# Designing a minibinder for a YbhB/YbcL family protein

How can a small helical protein grip a surface made largely of loops, where aromatic rings and prolines lie among charged side chains and exposed backbone? It has to cover the nonpolar groups while compensating any polar group that it cuts off from water. This is the problem posed by our target, a YbhB/YbcL family Raf kinase inhibitor-like protein from Actinomycetota.

Target sequence: MDYITLRSPAFSDHTPIPAEYAHAQGDVSPPLVWSPPPGAVAELALICEDPDAPAGTFVHWLLAGIDPDAGGVEAGGVPEGAAVGRNDFGFRGYGGPHPPVGDDPHRYVFRLYGLSGATGLKDGFTADDFRTAVEGKTVASGALVGTYGR

Starting 66-residue binder: FLEEVYKEMKKYFSNENVLDLLMKIIKKDPKWGKKFLEYTKNLKEDDDSGVKKFIDDLIEEGLLFV

Backbone model:
């Protein structure tokens, strides 16, 4: 499996996500940039999850149908034509971190998948739709971990 | 199982009323929070009326950290 380098201009891997991207500050997504995917990639898909959530892994962000040539996404943005999934907050888009006060920071894992074929996912798709669509199609991937504590 | 219970409750209550009941149950016994949250994650968008409010209420009450 090939790698895609996934980074953010706003934070480094395993470092704190700026508070402006947290839930209390209005659910503005952080900017992301990524390396060009291999030529076999037909579509990119993105998920952001908190695996440290006490009630179980919580999905903050779902994107599919991303053009392989997009190169990234700006803060608060959506790549043109991309499908936006329903996060576990119950809305289409990005929901920001809201971990316990005073406990260890939670990890927010952004995963970018380079897929060999189109997913066909439409706006409002679920995390389960995402996981089913990427299974068996992933030919490249990358991850970025941000932390957030209160 | 919980999908079947939810479908039966919807015959008698709106989605929002069902989710309000689930919130009251969680406030009395937080052990149900994970199971009810899992169900809301898989609702189709046309069946998800009130999910955002349910999640917002859990966060406001300090019952959900994400």
């Amino acid at each position: 499996m090939d790698y895609i380098t996934l980074r953010s201009p706003a934070f480094s891997d395993h470092t704190p996500i700026p508070a402006e991207y947290a839930h209390a500050q209005g659910d503005v997504s952080p900017p992301l940039v990524w390396s060009p995917p291999p030529g076999a990639v037909a579509e990119l898909a993105l998920i952001c999850e908190d695996p440290d959530a006490p009630a179980g892994t919580f999905v903050h962000w779902l994107l599919a149908g991303i053009d392989p040539d997009a190169g990234g996404v700006e803060a608060g943005g959506v790549p043109e034509g991309a499908a936006v999934g329903r996060n576990d907050f119950g809305f289409r888009g990005y929901g920001g971190p809201h971990p316990p006060v005073g406990d260890d920071p939670h990890r927010y894992v952004f995963r970018l998948y380079g897929l060999s074929g189109a997913t066909g996912l439409k706006d409002g798709f679920t995390a389960d739709d995402f996981r089913t669509a990427v299974e068996g199609k992933t030919v490249a991937s990358g991850a970025l971990v941000g932390t957030y504590g209160r | 199982f919980l999908e079947e219970v939810y479908k039966e409750m919807k015959k008698y209550f709106s989605n929002e009323n069902v989710l309000d009941l689930l919130m009251k149950i969680i406030k009395k016994d937080p052990k149900w929070g994970k199971k009810f949250l899992e169900y809301t994650k898989n609702l189709k968008e046309d069946d998800d009326s009130g999910v955002k409010k349910f999640i917002d209420d859990l966060i406001e009450e300090g019952l959900l950290f994400v």

All structures and binding outcomes here are computed, not measured. Each mutant is built from, and compared with, the best design so far, called the template.

## Mutant 1: E45D

The binder's Glu45, in a loop, forms a salt bridge with target Arg92. How does the shorter side chain of E45D stack up against the template on predicted binding?

Result: Roughly level. Asp45 has no steady target contact, but binder Lys44 gains a salt bridge to target Asp129, which may offset the loss. The template keeps Glu45.

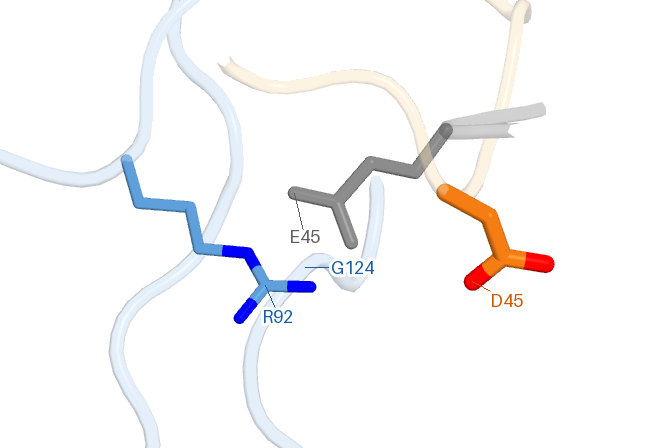
E45D with target Arg92 and Gly124, showing the old side chain in gray, the new one in orange and target residues in blue. In every panel, a dashed line is a polar contact in that particular model; the text follows the consensus of the predictions, so the two can differ.

## Mutant 2: I55T

Ile55, in the binder's fourth helix, rests against target Phe89. Is I55T predicted to enhance affinity, reduce it or leave it alone?

Result: It reduces predicted affinity, and Ile55 stays. The mutant cannot be placed reliably on the target. Threonine, smaller and more polar, probably covers the aromatic ring less well.

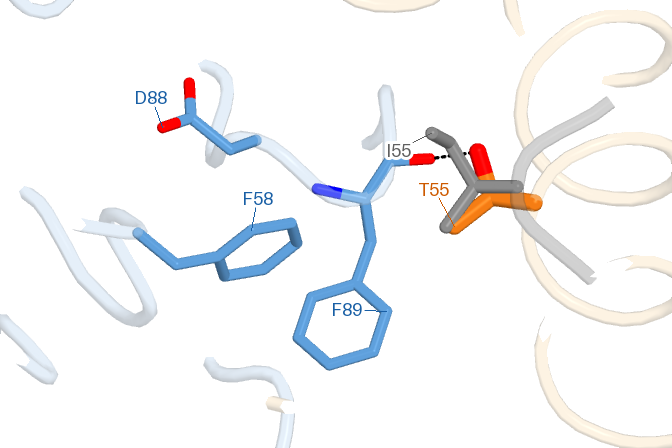
I55T with target Phe58, Asp88 and Phe89.

## Mutant 3: L43Y

The binder's loop residue Leu43 hydrogen-bonds through its backbone to target Arg86. Does L43Y impair modelled binding?

Result: No, predicted binding is left about intact. Tyr43 keeps the bond, and binder Lys44 gains a salt bridge to target Asp129. A contact made by the backbone plausibly tolerates a different side chain. The template is unchanged.

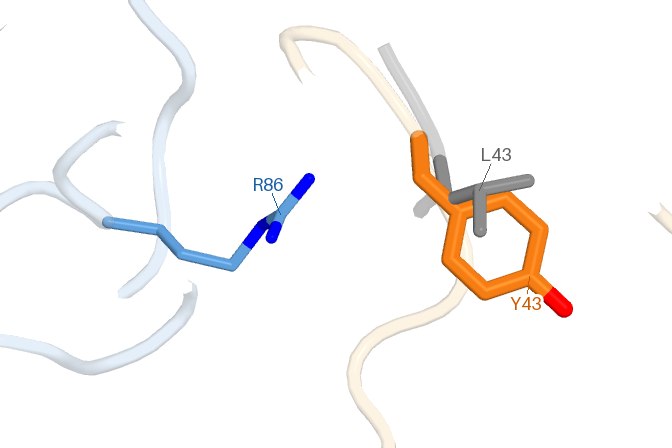
L43Y with target Arg86.

## Mutant 4: K52V

Lys52, in the binder's fourth helix, lies against target Phe91. Does K52V retain less predicted affinity than the template?

Result: No, it is predicted to hold more, and it becomes the template. Val52 touches target Gly90 as well as Phe91. The gain could come from compact nonpolar packing, from removing a positive charge near an arginine-bearing loop, or from both.

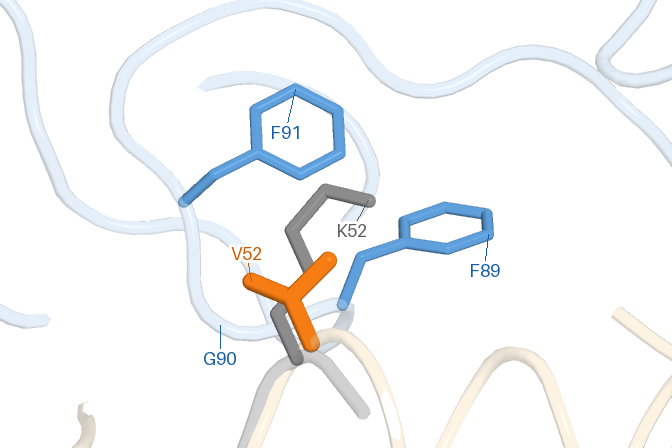
K52V with target Phe89, Gly90 and Phe91.

## Mutant 5: V52E

The binder's Val52 now sits against target Gly90 and Phe91. Does V52E, which puts an acid there, give the target a stronger predicted partner?

Result: Yes, a far stronger one in the model, and Glu52 is carried forward. It touches only target Phe91, but the binder shifts. Binder Phe13 now meets target Phe89 and Gly90, and binder Ser14 meets target Thr126. Binder Lys34, Thr40 and Lys41 lose contacts with target Ala55, Arg86 and Asp88, respectively.

The progression from lysine through valine to glutamate suggests that negative charge suits this region, perhaps because of target Arg86 and Arg92. Glu52 forms no salt bridge, however, and the new placement may matter as much.

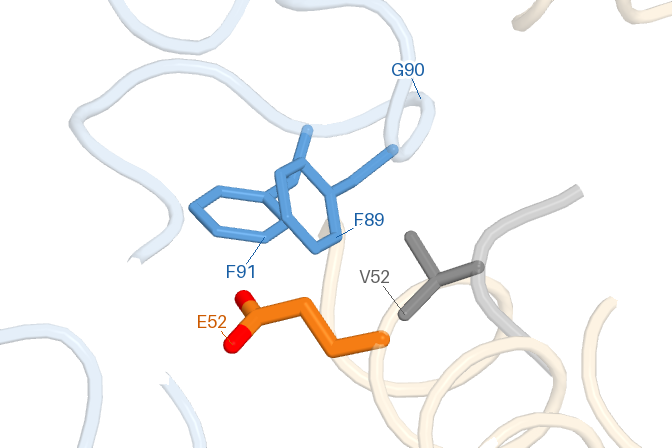
V52E with target Phe89, Gly90 and Phe91.

## Mutant 6: S14Y

Ser14, in a binder loop, nestles against target Thr126. Where does the bulkier S14Y stand relative to the template on predicted binding?

Result: Far behind, so Ser14 stays. Tyr14 finds no steady partner, and the binder moves. Its Phe13 leaves target Phe89 and Gly90, and its Asn15 loses a hydrogen bond to the backbone of target Thr57. Binder Lys41 picks up target Thr57 and Asp88, and binder Asn42 reaches Thr126, evidently without making up the difference. The ring may simply not fit where serine did.

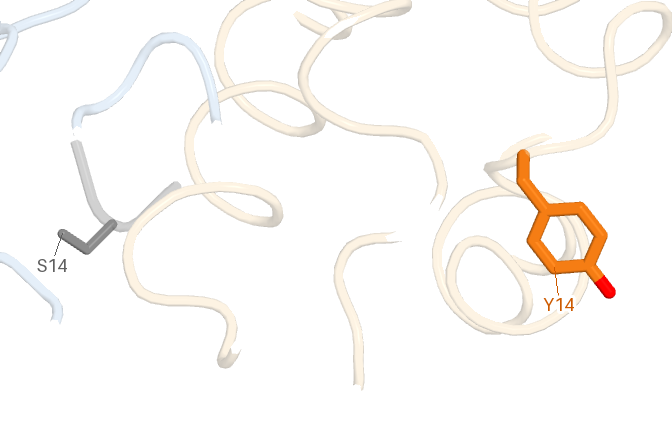
S14Y, with the old binder laid onto the new pose and no target residue close enough to draw.

## Mutant 7: F65D

Phe65, in the binder's C-terminal loop, contacts target Pro54, Pro99 and Pro100. Is F65D predicted to be affinity-enhancing, affinity-reducing or affinity-neutral?

Result: About neutral in the prediction, and the template keeps Phe65. Asp65 gives up Pro54, retains the other prolines and forms a salt bridge with target Arg150. Binder Asn17 gains a hydrogen bond to the backbone of target Ala55. Binder Val66 gains a backbone bond to target His60 but loses its packing against His98. Polar gains seem to balance the lost packing.

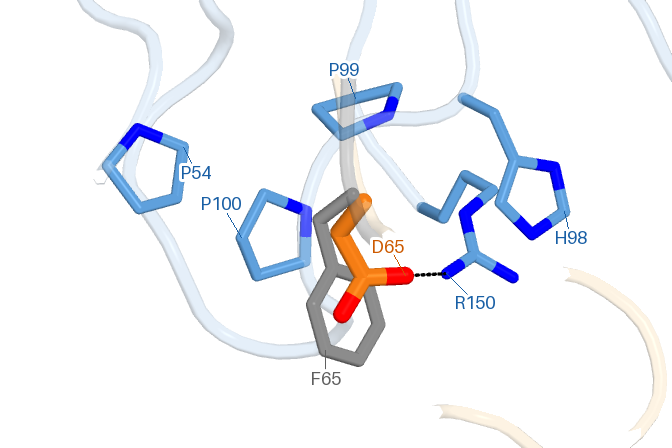
F65D with target Pro54, His98, Pro99, Pro100 and Arg150.

## Mutant 8: F13Y/F65L

The binder's loop residue Phe13 lies on target Phe89 and Gly90, while its Phe65 covers the target prolines. F13Y/F65L adds a hydroxyl to one ring and replaces the other with a branched chain. Does this impair modelled binding?

Result: Yes, predicted binding is severely impaired, and neither mutation is kept. No dependable bound arrangement emerges. Burying a hydroxyl or losing ring-to-proline packing could each be costly, but this pair cannot separate the two effects.

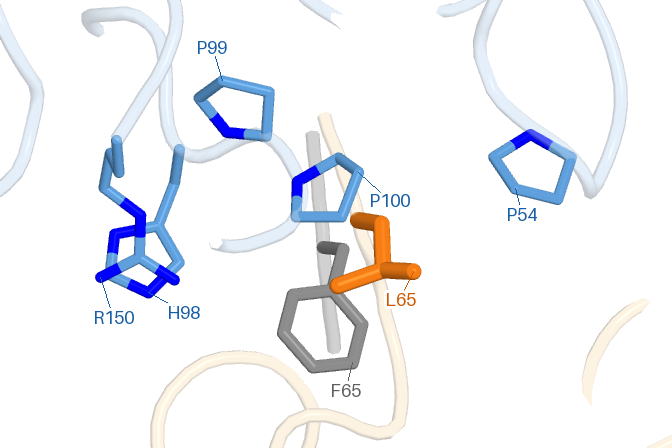
F65L with target Pro54, His98, Pro99, Pro100 and Arg150.

## Mutant 9: D46N

Asp46, in a binder loop, uses its backbone to hydrogen-bond with target Arg92. Does D46N, which removes the charge, retain less predicted affinity than the template?

Result: No, it is expected to retain about the same. Asn46 preserves the backbone bond and adds hydrogen bonding and packing with Arg92. These may merely compensate for lost electrostatic attraction. Asp46 stays.

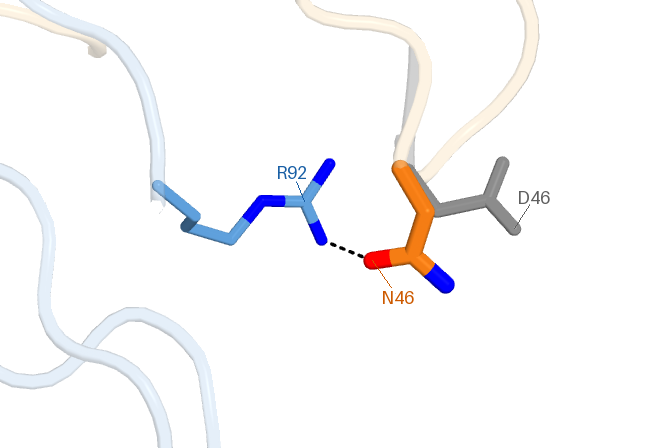
D46N with target Arg92.

## Mutant 10: M9L/L64V

Met9, in the binder's first helix, has no steady target contact, and Leu64, in its terminal loop, only grazes target His98. Does M9L/L64V offer the target a stronger predicted partner?

Result: Yes, a stronger one in the model, and both mutations enter the template. Leu9 still lacks a steady contact and Val64 still just brushes His98, while binder Tyr12 now reaches target Gly90. The mutated residues' contacts do not explain the gain. Altered packing within the binder is possible, and neither mutation can be credited alone.

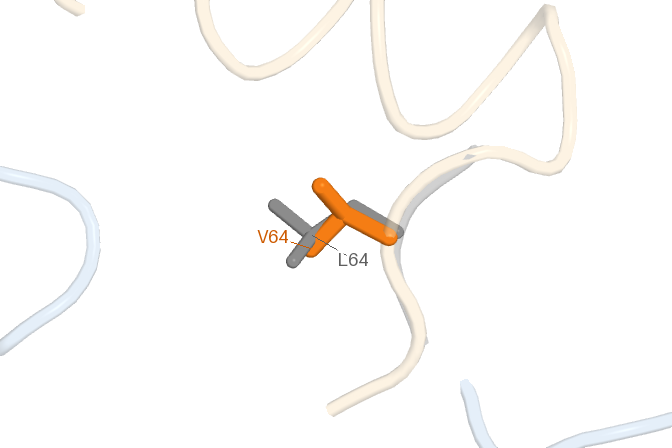
L64V, with no target residue close enough to draw.

## Mutant 11: F13Y/D48W

Binder Phe13 touches target Asp88, Phe89 and Gly90. Asp48, in the binder's fourth helix, forms salt bridges with target Arg86 and Arg92, touches Phe91 and hydrogen-bonds to the Arg92 backbone. How does F13Y/D48W compare with the template on predicted binding?

Result: Far behind it, and both mutations are dropped. Tyr13 keeps the old contacts and adds a hydrogen bond to the backbone of target Phe89. Trp48 spreads over target Arg86, Gly90, Phe91 and Arg92 without the aspartate's polar bonds. Binder Tyr12, Ser14 and Asp46 lose contacts, binder Lys11 gains a backbone bond to target Arg86, and binder Glu52 approaches the like-charged target Asp27.

The missing salt bridges are a plausible cause, though F13Y has now appeared in two poor pairs and may contribute.

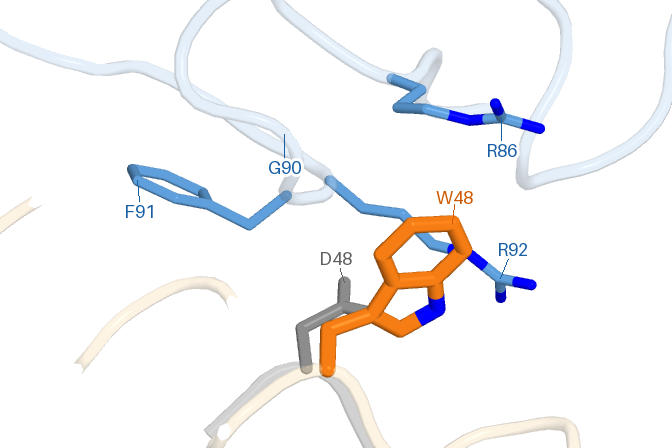
D48W with target Arg86, Gly90, Phe91 and Arg92.

## Mutant 12: F65W

The ring of binder Phe65 rests on target Pro54, Pro99 and Pro100. Does enlarging it with F65W enhance, reduce or preserve predicted affinity?

Result: It reduces predicted affinity, so Phe65 stays. Trp65 touches the same prolines and adds target His98, so the contacts alone do not explain the decline. Since the smaller aspartate is tolerated, the indole may be too bulky to sit comfortably.

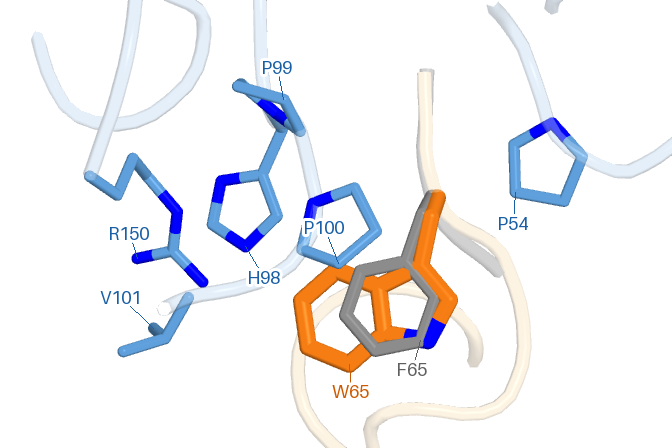
F65W with target Pro54, His98, Pro99, Pro100, Val101 and Arg150.

## Mutant 13: E52R/F65Q

Binder Glu52 leans on target Phe91, and binder Phe65 on the target prolines. E52R/F65Q reverses the charge of the first and turns the second into a polar amide. Does modelled binding suffer?

Result: Yes, predicted binding suffers greatly, and the template stands. The model finds no trustworthy placement for this mutant. A penalty for positive charge at binder position 52 would fit the earlier trend, but Gln65 may share the responsibility.

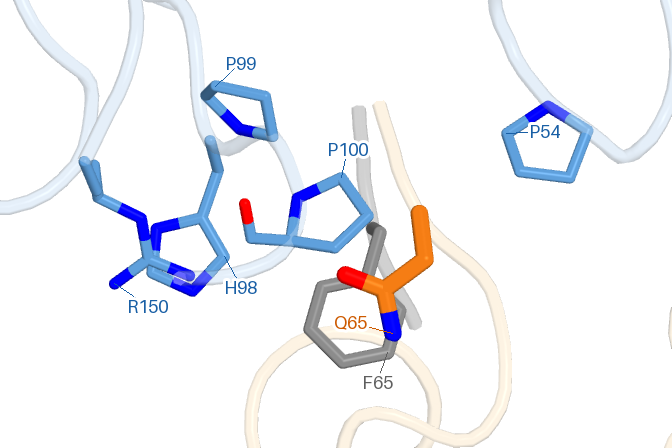
F65Q with target Pro54, His98, Pro99, Pro100 and Arg150.

## Mutant 14: K11P/N15P

Lys11, in the binder's first helix, makes only glancing contact with target Arg86. The binder's loop residue Asn15 hydrogen-bonds to the backbone of target Thr57, and both bonds to and rests against target Asp88. Does K11P/N15P retain less predicted affinity than the template?

Result: Yes, far less by prediction, and neither proline is kept. The bound arrangement is uncertain. Proline restricts the backbone and lacks an amide hydrogen, so Pro11 may disturb the helix, while Pro15 cannot supply asparagine's side-chain bonds. Either could account for the loss.

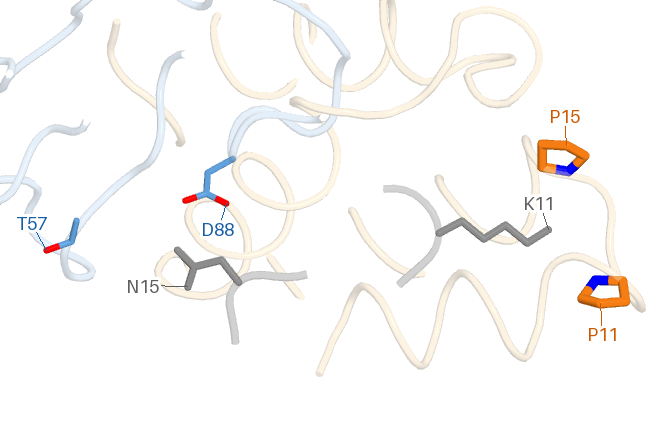
K11P/N15P laid onto the earlier design's pose, with target Thr57 and Asp88.

## Mutant 15: D48S

Binder Asp48 pairs with target Arg86 and Arg92, bonds to the Arg92 backbone and touches Phe91. Does D48S, with its small, neutral, polar side chain, make a stronger predicted partner?

Result: No, a much weaker one in the model, so Asp48 stays. Ser48 keeps only the Phe91 contact. Binder Tyr12, Asp46 and Val51 also lose contacts with target Gly90, Arg92 and Phe91, respectively. This single mutation isolates position 48 and suggests that its carboxylate both engages the arginines and holds neighbouring contacts in place.

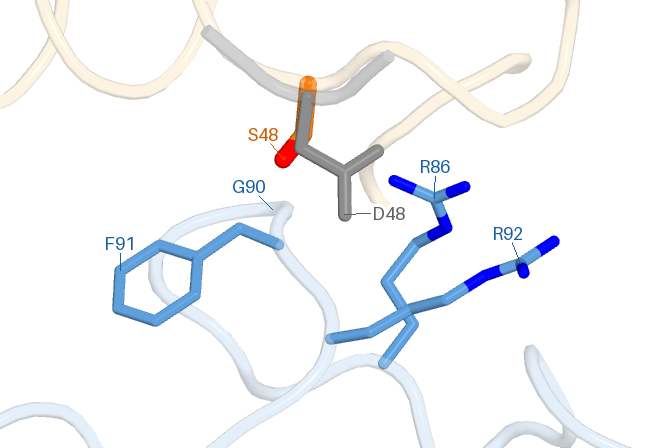
D48S with target Arg86, Gly90, Phe91 and Arg92.

## Mutant 16: V51T

Val51, in the binder's fourth helix, fits against target Gly90 and Phe91. V51T exchanges a methyl for a hydroxyl. How does it stack up against the template on predicted binding?

Result: Far behind it, and Val51 stays. The mutant's position on the target cannot be established with confidence. Because threonine and valine have similar shapes, the likely cost is placing a polar group in a nonpolar contact.

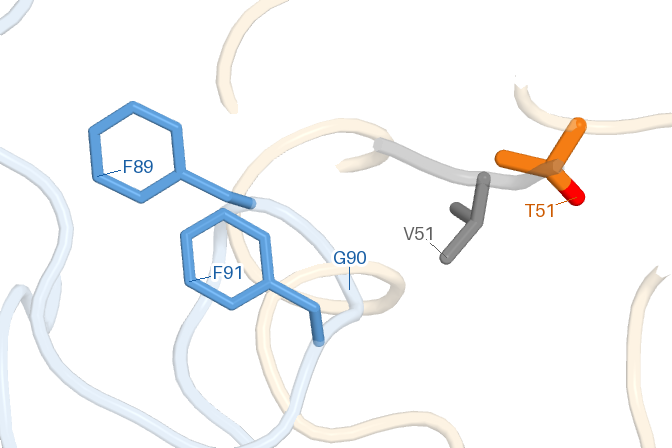
V51T laid onto the earlier design's pose, with target Phe89, Gly90 and Phe91.

## The best design

Mutant 10 is the best overall, differing from the start by M9L/K52E/L64V. It is predicted to bind far better than the starting design, and its interface is modelled with confidence.

Final sequence: FLEEVYKELKKYFSNENVLDLLMKIIKKDPKWGKKFLEYTKNLKEDDDSGVEKFIDDLIEEGLVFV

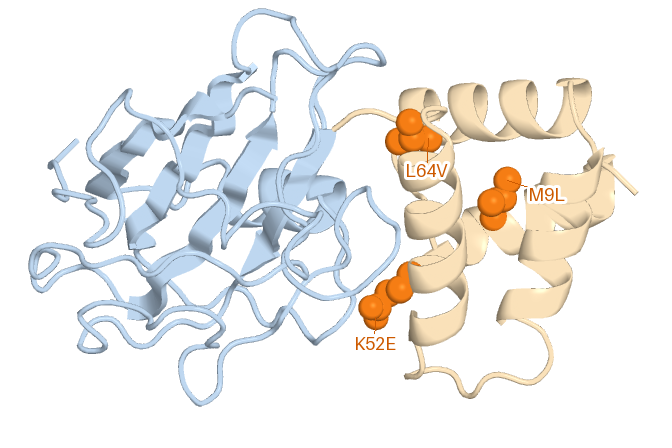
The whole final complex, with the target in pale blue, the binder in pale orange and side chains that differ from the start as orange spheres.

## What this target wants from a binder

The predictions favor nonpolar cover for target Phe89, Gly90 and Phe91, with acidic residues alongside. On the binder's fourth helix, that means hydrophobic Val51 and Ile55, aspartate at 48 to pair with target Arg86 and Arg92, and glutamate at 52.

In the binder's first loop, they favor keeping aromatic Phe13, small Ser14 and hydrogen-bonding Asn15, although only Ser14 is tested alone. Binder Asp56 and Ile59 meet target His23, and binder Val66 sits among target Phe58, His60, Phe89 and His98 while its backbone bonds to His98 and Tyr108. The preferences of these three positions remain untested. Leu9 and Val64 are favored as a pair.

Binder positions 43, 45 and 46 tolerate the substitutions tried, and position 65 accepts phenylalanine against the target prolines or aspartate reaching target Arg150. The predictions argue against threonine at 51 or 55, losing the acid at 48, tyrosine at 14 and tryptophan at 65. With less certainty, they also discourage positive charge at 52, tyrosine at 13 and prolines at 11 and 15.